The starting design is a 92-residue helical minibinder that lies against a mostly helical surface of its target, an Rpn family recombination-promoting nuclease/putative transposase from Streptosporangiaceae.

Target: MPIELIRNRPETALELLRCVTGMRVPPFAAARVEAADCTQPGPIEHRADSVVVVRDKNGTALLAVIVEVQLGRDAAKRFSWPVYVTTLRSQHKCDAALLVICPDRSMARWCEKAIRLGPNGVIVPLPIHPGRMPLITDPEQARACPELAVLSAVAHSDEAESEQVLEAMLAGLEALDEDRVRLYLNHVFGSLPEVTAKRLEEMVSTIQDFDYLGEKYFSHWVDKGREEGREEGRAEGEINSILAVLDARGLEISDEARERIRGCEDLSQLGIWVRRAATVTSADDLFA

Starting design: SELDELRELLEGDASPEELEAFARRMARLAREAARRGRSFYARLFSRMQVIAELVAALHRGESPASIERKLRRNAHKFSLRRVERIVAFLRS

Computed backbone of the complex, before any changes:
């Protein structure tokens, strides 16, 4: 799921990197998921789970963020991860960062061990586990990055703030298309403890009930009000036509006559006056 | 529940006064929920307040243009899908 969230909003990877390192990304024009293939000539394939490249307005790469999801210890990664970092640095001619999404603190401690390349240096992976995920309880923060709010809700699902995090996440989902909302809610429901999942189910059901009520009754009274507004707009158009014709003909229009014309709501009467406006010799002759 | 009460008011011949009284009660509940940091419930109660106010305005004879302006001023309180549907209706 994290890879899909990052695919849908690449800036999510930048926010996670900032949470772990405090690093600020230089001002940029675009962040996009790009090719993750780090394969060298030969039979062995090397492919990162995701790569997000940050570019300026001229298309120059500023930073490549390698995203790996690591559910268990895999010693082979200590040999492939350096290949990802050095290959993407070389391909894009910019800094490369290795972000590793971990299920718990123990896995994060294993992932953050320095990988010694030899006498010339080391590569230190940048793990993040649920305890380091941002705690998003502010609905506006969730609206700014809904995918990050989804990660926050899952990461903090068994904490005291879990209901407030779910509430913020739901606010963040309101601006998304239905396919993303369905995808994200399915993931969250599958990741929550039973008590918390039941709470979320109640909130979603309440939203659905409210939406049904609004569709049933808003559409009905909006249709009725639109019909009345069409009649009102038509009357106003006829009134303006009467006054414009009288003015174009140079006829004086008394305040009393003007008020009488503007106060009429009868489309049939206004139609009569429009036709008369073309031929009367004074404005008061409209009312004969 | 408060949602059930709103449904009954909308399905019945609720007077503008009844709808306005319900709206005032929803406004109070929204403020209380906000003070407790319960953003979901504050938003839900605020939405019910707006619906009741709009229907009361319609029953009092306010023009459709006036109702549309009130809805647009409160658009941020509704789901994106609902706002888009209502706006599409109003513009057709």
């Amino acid at each position: 799921m994290p890879i899909e969230l990052i695919r849908n909003r690449p800036e999510t990877a930048l926010e996670l990197l900032r949470c772990v390192t405090g690093m600020r990304v230089p001002p940029f024009a675009a962040a996009r998921v790009e090719a993750a293939d780090c394969t060298q000539p030969g039979p062995i394939e090397h492919r990162a789970d995701s790569v997000v490249v940050v570019r300026d307005k001229n298309g120059t790469a500023l930073l490549a963020v390698i995203v790996e999801v690591q559910l268990g210890r895999d010693a082979a990664k200590r040999f492939s991860w350096p290949v990802y970092v050095t290959t993407l640095r070389s391909q894009h001619k910019c800094d490369a960062a290795l972000l590793v999404i971990c299920p718990d603190r123990s896995m994060a401690r294993w992932c953050e061990k320095a990988i010694r390349l030899g006498p010339n240096g080391v590569i230190v992976p940048l793990p993040i586990h649920p305890g380091r995920m941002p705690l998003i309880t502010d609905p506006e923060q969730a609206r700014a990055c809904p995918e990050l709010a989804v990660l926050s809700a899952v990461a903090h699902s068994d904490e005291a703030e879990s209901e407030q995090v779910l509430e913020a996440m739901l606010a963040g989902l309101e601006a998304l298309d239905e396919d993303r909302v369905r995808l994200y809610l399915n993931h969250v429901f599958g990741s929550l403890p039973e008590v918390t999942a039941k709470r979320l189910e109640e909130m979603v059901s309440t939203i659905q009930d409210f939406d049904y009520l609004g569709e049933k009754y808003f559409s009905h009274w909006v249709d009725k009000g639109r019909e009345e507004g069409r009649e009102e707009g038509r009357a106003e158009g006829e009134i303006n036509s009467i006054l414009a014709v009288l003015d174009a003909r140079g006829l004086e229009i008394s305040d009393e006559a003007r008020e009488r014309i503007r106060g009429c709501e009868d489309l049939s009467q206004l139609g009569i006056w429009v036709r008369r406006a073309a031929t009367v010799t004074s404005a008061d002759d409209l009312f004969a | 529940s408060e949602l059930d009460e709103l449904r009954e008011l909308l399905e019945g011949d609720a007077s503008p006064e009844e709808l306005e009284a319900f709206a005032r009660r929803m406004a109070r509940l929204a403020r209380e929920a906000a003070r407790r940091g319960r953003s979901f419930y504050a938003r839900l109660f605020s939405r019910m307040q707006v619906i009741a106010e709009l229907v009361a305005a319609l029953h009092r004879g306010e023009s459709p243009a006036s109702i549309e302006r009130k809805l647009r001023r409160n658009a941020h309180k509704f789901s994106l899908r609902r706002v888009e549907r209502i706006v599409a209706f109003l513009r057709s």

The binder's third helix runs from the target's Glu167 and Glu174 across a hydrophobic patch around Phe210 and Phe218, with the first and fifth helices adding contacts. All structures and binding effects here are computed, not measured.

## Step 1: Valine at 6

The first change puts valine in place of Leu6, which rests against the target's Leu213. The predicted effect on binding is strongly unfavorable. The variant cannot be placed reliably on the target, so any explanation is tentative: valine may be too short to reach, and it suits a helix less well.

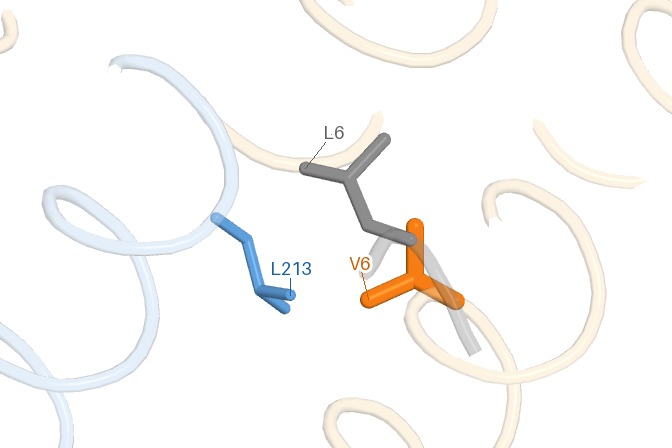
Valine (orange) in place of Leu6 (gray), with the target's Leu213 in blue. Here and below, any dashes link polar atoms that lie close in one sampled model; the text goes by what most predictions agree on, which may be fewer bonds.

## Step 2: Valine at 47

Next comes valine in place of Arg47, which forms a salt bridge with the target's Glu174 and leans on its Phe210. If tested, this variant should come out behind the starting design. Again there is no dependable pose, but valine has neither the charge nor the length for that bridge.

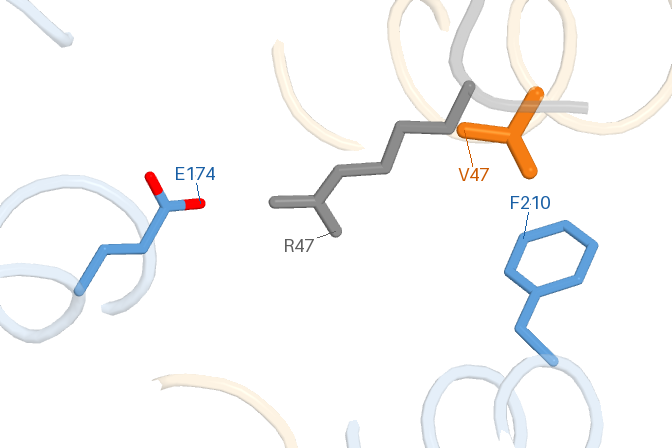
Valine in place of Arg47, with target Glu174 and Phe210.

## Step 3: Leucine at 51

Leucine goes in place of Ile51, which touches the target's Phe210 and Phe218. For predicted binding, the change is highly beneficial, and it is carried forward. Leucine keeps both rings and adds target Gly214. Moving the branch away from the backbone may let the helices nest better, though the pose also shifts, so the gain need not be purely local.

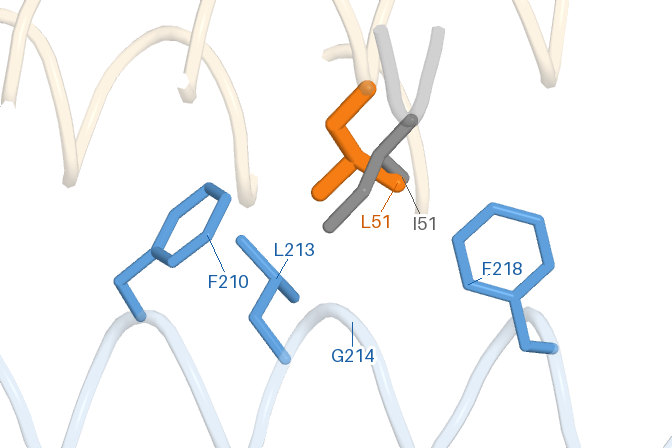
Leucine in place of Ile51, with target Phe210, Gly214 and Phe218.

## Step 4: Lysine at 47

Lysine is tried in place of Arg47, the partner of target Glu174 and Phe210. The change is predicted to be affinity-neutral, and arginine stays. Lysine keeps both contacts, which suggests that either cation serves. The pose shifts, trading some packing elsewhere.

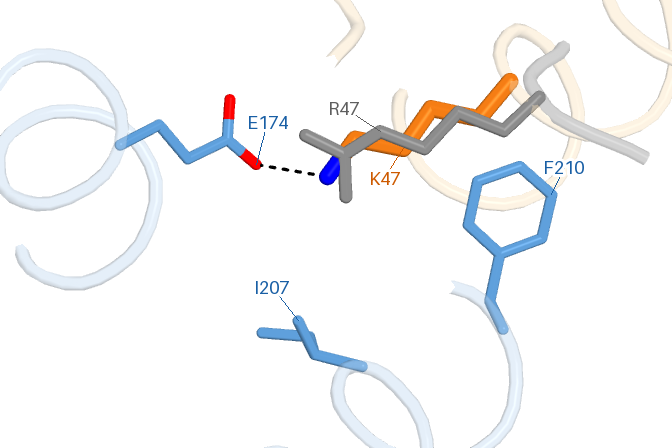
Lysine in place of Arg47, with target Glu174, Ile207 and Phe210.

## Step 5: Proline at 54

Proline goes in place of Leu54, a third-helix residue touching the target's Phe218. This variant is expected to bind worse than the best design so far. Proline makes no lasting target contact. Since the same contact disappears without cost in step 4, strain on the helix is the likelier cause.

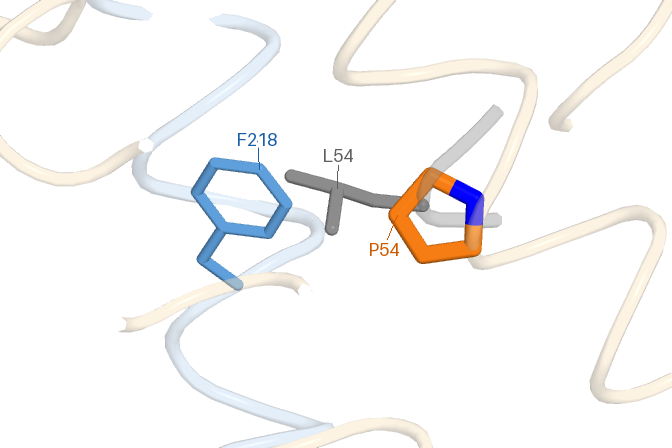
Proline in place of Leu54, with target Phe218.

## Step 6: Tyrosine at 82

On the fifth helix, tyrosine goes in place of Arg82, which forms a salt bridge with the target's Asp211. The modeled complex suggests tighter binding, and tyrosine is kept. It lies against target Phe210, Asp211 and Glu215, while the binder's Leu80 gains a backbone hydrogen bond to target Glu174. Broader packing apparently outweighs losing the bridge and some contact with target Phe218.

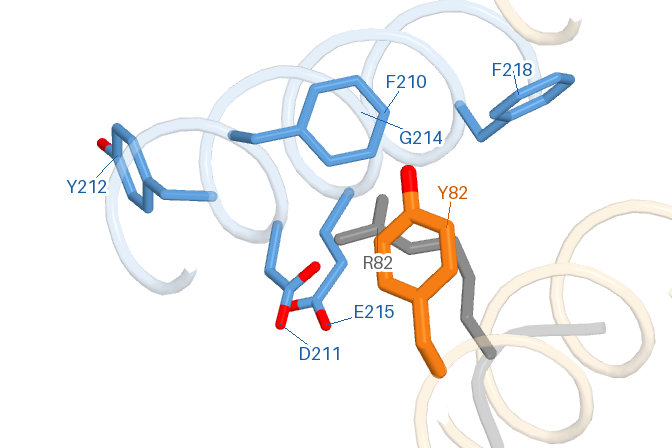
Tyrosine in place of Arg82, with target Phe210, Asp211, Gly214 and Glu215.

## Step 7: Lysine at 47, with Tyr82

With Tyr82 present, lysine again goes in place of Arg47, which still meets target Glu174 and Phe210. The predicted verdict is favorable, and lysine is carried forward. Both contacts persist, and Tyr82 now also reaches target Gly214. The effect seems to depend on the residue at 82, since lysine's own contacts do not explain the difference from step 4.

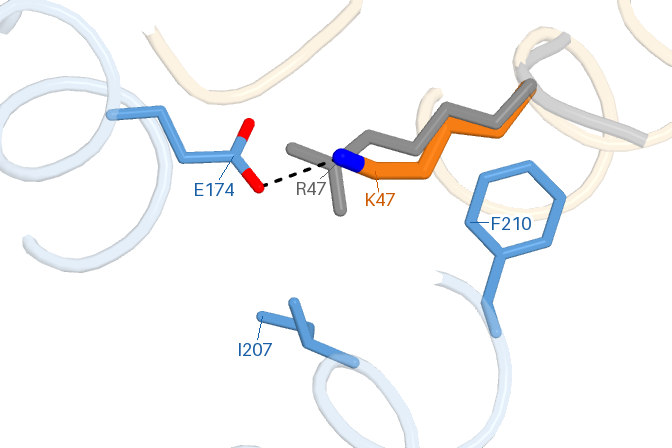
Lysine in place of Arg47, with target Glu174, Ile207 and Phe210.

## Step 8: Methionine at 47

Methionine goes in place of Lys47, which pairs with the target's Glu174 and lies along its Phe210. In a test, this should fall far behind the best design so far. Methionine keeps the packing but loses the salt bridge, and the binder's Arg38 and Ser39 let go of target Glu167. Together with valine, this points to a need for positive charge here.

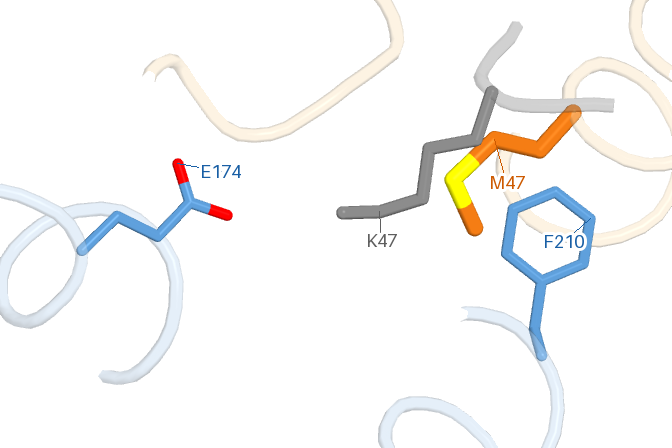
Methionine in place of Lys47, with target Glu174 and Phe210.

## Step 9: Proline at 51

Proline goes in place of Leu51, which sits on the target's Phe210 and Gly214. As far as predicted binding goes, this is severely detrimental. Of those two contacts, only Phe210 remains, and several others are lost elsewhere. Proline cannot donate a backbone hydrogen bond, so it probably distorts the helix at the center of the interface.

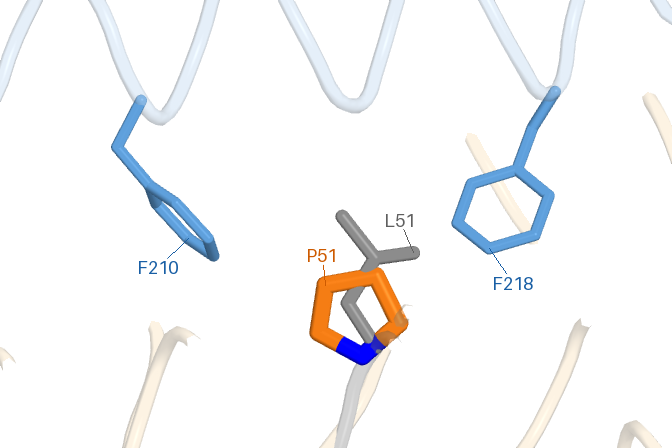
Proline in place of Leu51, with the old binder overlaid on the new pose beside target Phe210 and Phe218.

## Step 10: Arginine at 39

Arginine goes in place of Ser39, which touches the target's Pro139 and hydrogen-bonds through its backbone to target Glu167. The change is computed to reduce affinity. Arginine only grazes target Thr137, Asp138, Pro139 and Glu167, and neighboring Arg38 loses its bridge to Glu167. A small residue probably lets the start of the third helix sit closer.

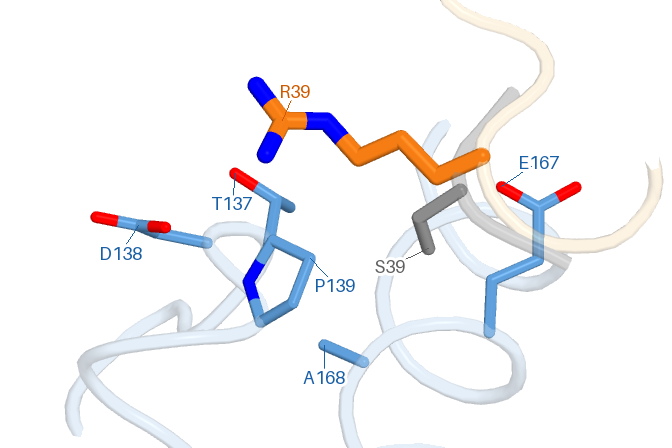
Arginine in place of Ser39, with target Thr137, Asp138, Pro139 and Glu167.

## Step 11: Valine at 86

Valine goes in place of Ile86, which contacts the target's Glu215 and Phe218. This variant is expected to bind about as well as the best design so far, and isoleucine stays. Valine loses Glu215 but holds Phe218, which the binder's Leu51 also regains. Contact with that ring may be enough.

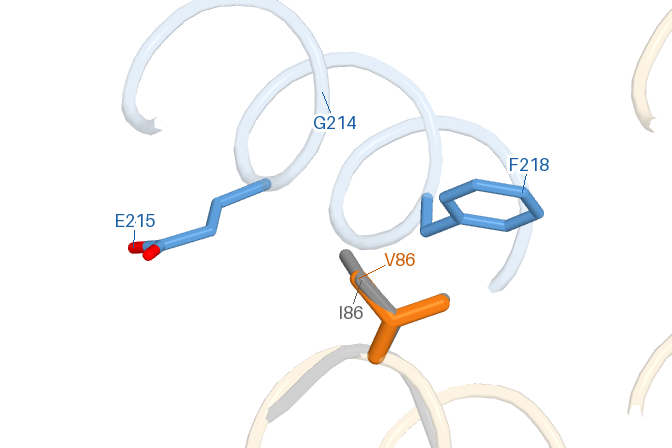
Valine in place of Ile86, with target Gly214, Glu215 and Phe218.

## Step 12: Methionine at 89

Methionine goes in place of Phe89, which covers target Glu215, Phe218, Ser219 and Val222. The modeled complex suggests essentially unchanged binding, and phenylalanine stays. Methionine keeps all but Glu215, so an aromatic ring seems unnecessary.

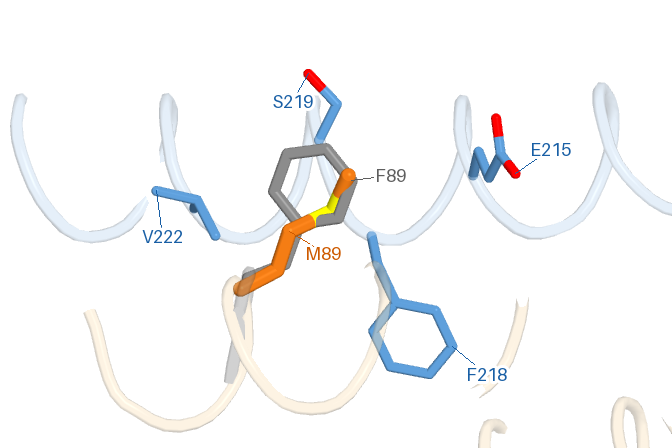
Methionine in place of Phe89, with target Glu215, Phe218, Ser219 and Val222.

## Step 13: Proline at 43

Proline goes in place of Arg43, which bridges to target Glu174, touches Ala171 and sits near the like-charged Arg143. The prediction is strongly unfavorable. Proline has no stable contact with the target, and the binder's Ser79 and Leu80 also lose hold of Glu174. Lost charge and a disturbed helix may both contribute, and this variant cannot separate them.

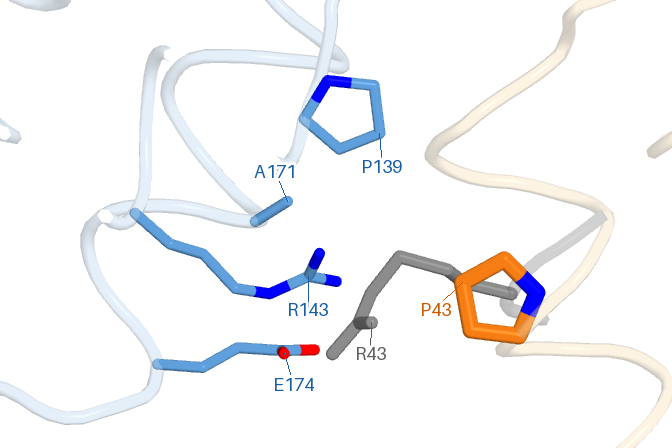
Proline in place of Arg43, with target Arg143, Ala171 and Glu174.

## Step 14: Isoleucine at 89

Isoleucine goes in place of Phe89, over target Glu215, Phe218, Ser219 and Val222. If tested, it should come out level with the best design so far, so it is not kept. Isoleucine reaches only Glu215 and Phe218, but the binder's Leu51, Leu58 and Ile67 close in on Phe218, perhaps compensating.

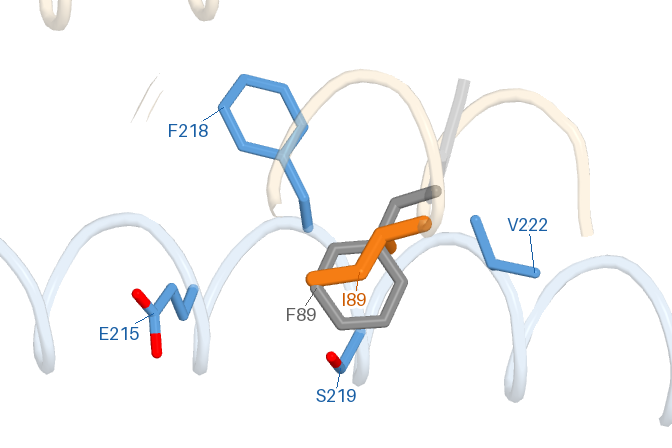
Isoleucine in place of Phe89, with target Glu215, Phe218, Ser219 and Val222.

## Step 15: Lysine at 38

Lysine goes in place of Arg38, a loop residue that bridges to target Glu163 and Glu167 near the target's Arg199. For predicted binding, the change is neutral, and arginine stays. Lysine only brushes Glu167, so those bridges may add little, perhaps being offset by repulsion from Arg199.

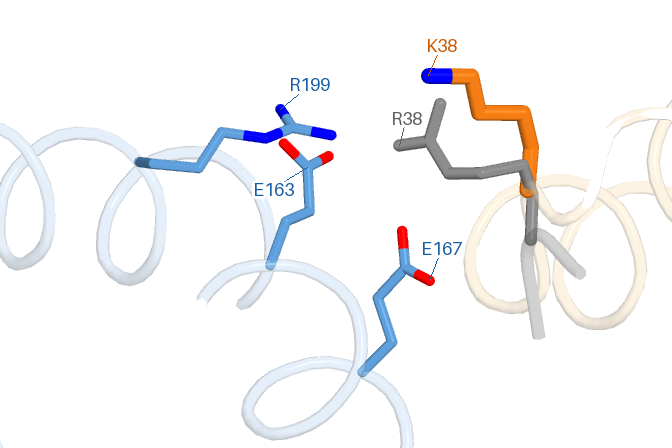
Lysine in place of Arg38, with target Glu163, Glu167 and Arg199.

## What the target favors

The best design overall carries Lys47, Leu51 and Tyr82. It is predicted to bind far better than the start, and its interface is modeled with confidence.

Final design: SELDELRELLEGDASPEELEAFARRMARLAREAARRGRSFYARLFSKMQVLAELVAALHRGESPASIERKLRRNAHKFSLRYVERIVAFLRS

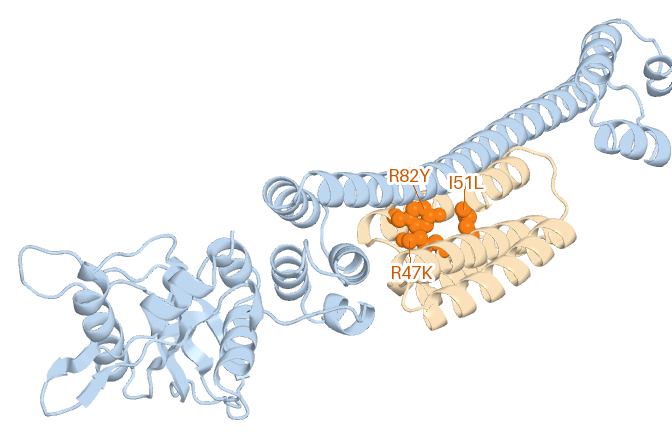
The final complex, with the target pale blue, the binder pale orange and the side chains that differ from the start as orange spheres.

The predictions favor a binder that packs closely around the target's Phe210 and Gly214, with leucine at binder position 51 and tyrosine at 82, and that keeps Leu6 against target Leu213. They also favor positive charge facing target Glu174, from Arg43 and from position 47, where lysine beats arginine once Tyr82 is present.

The edges look more forgiving: binder position 86 accepts valine, 89 accepts methionine or isoleucine, and 38 accepts lysine. The predictions argue against valine at 6, a bulky arginine at 39, an uncharged side chain at 47, and proline along the third helix's binding face.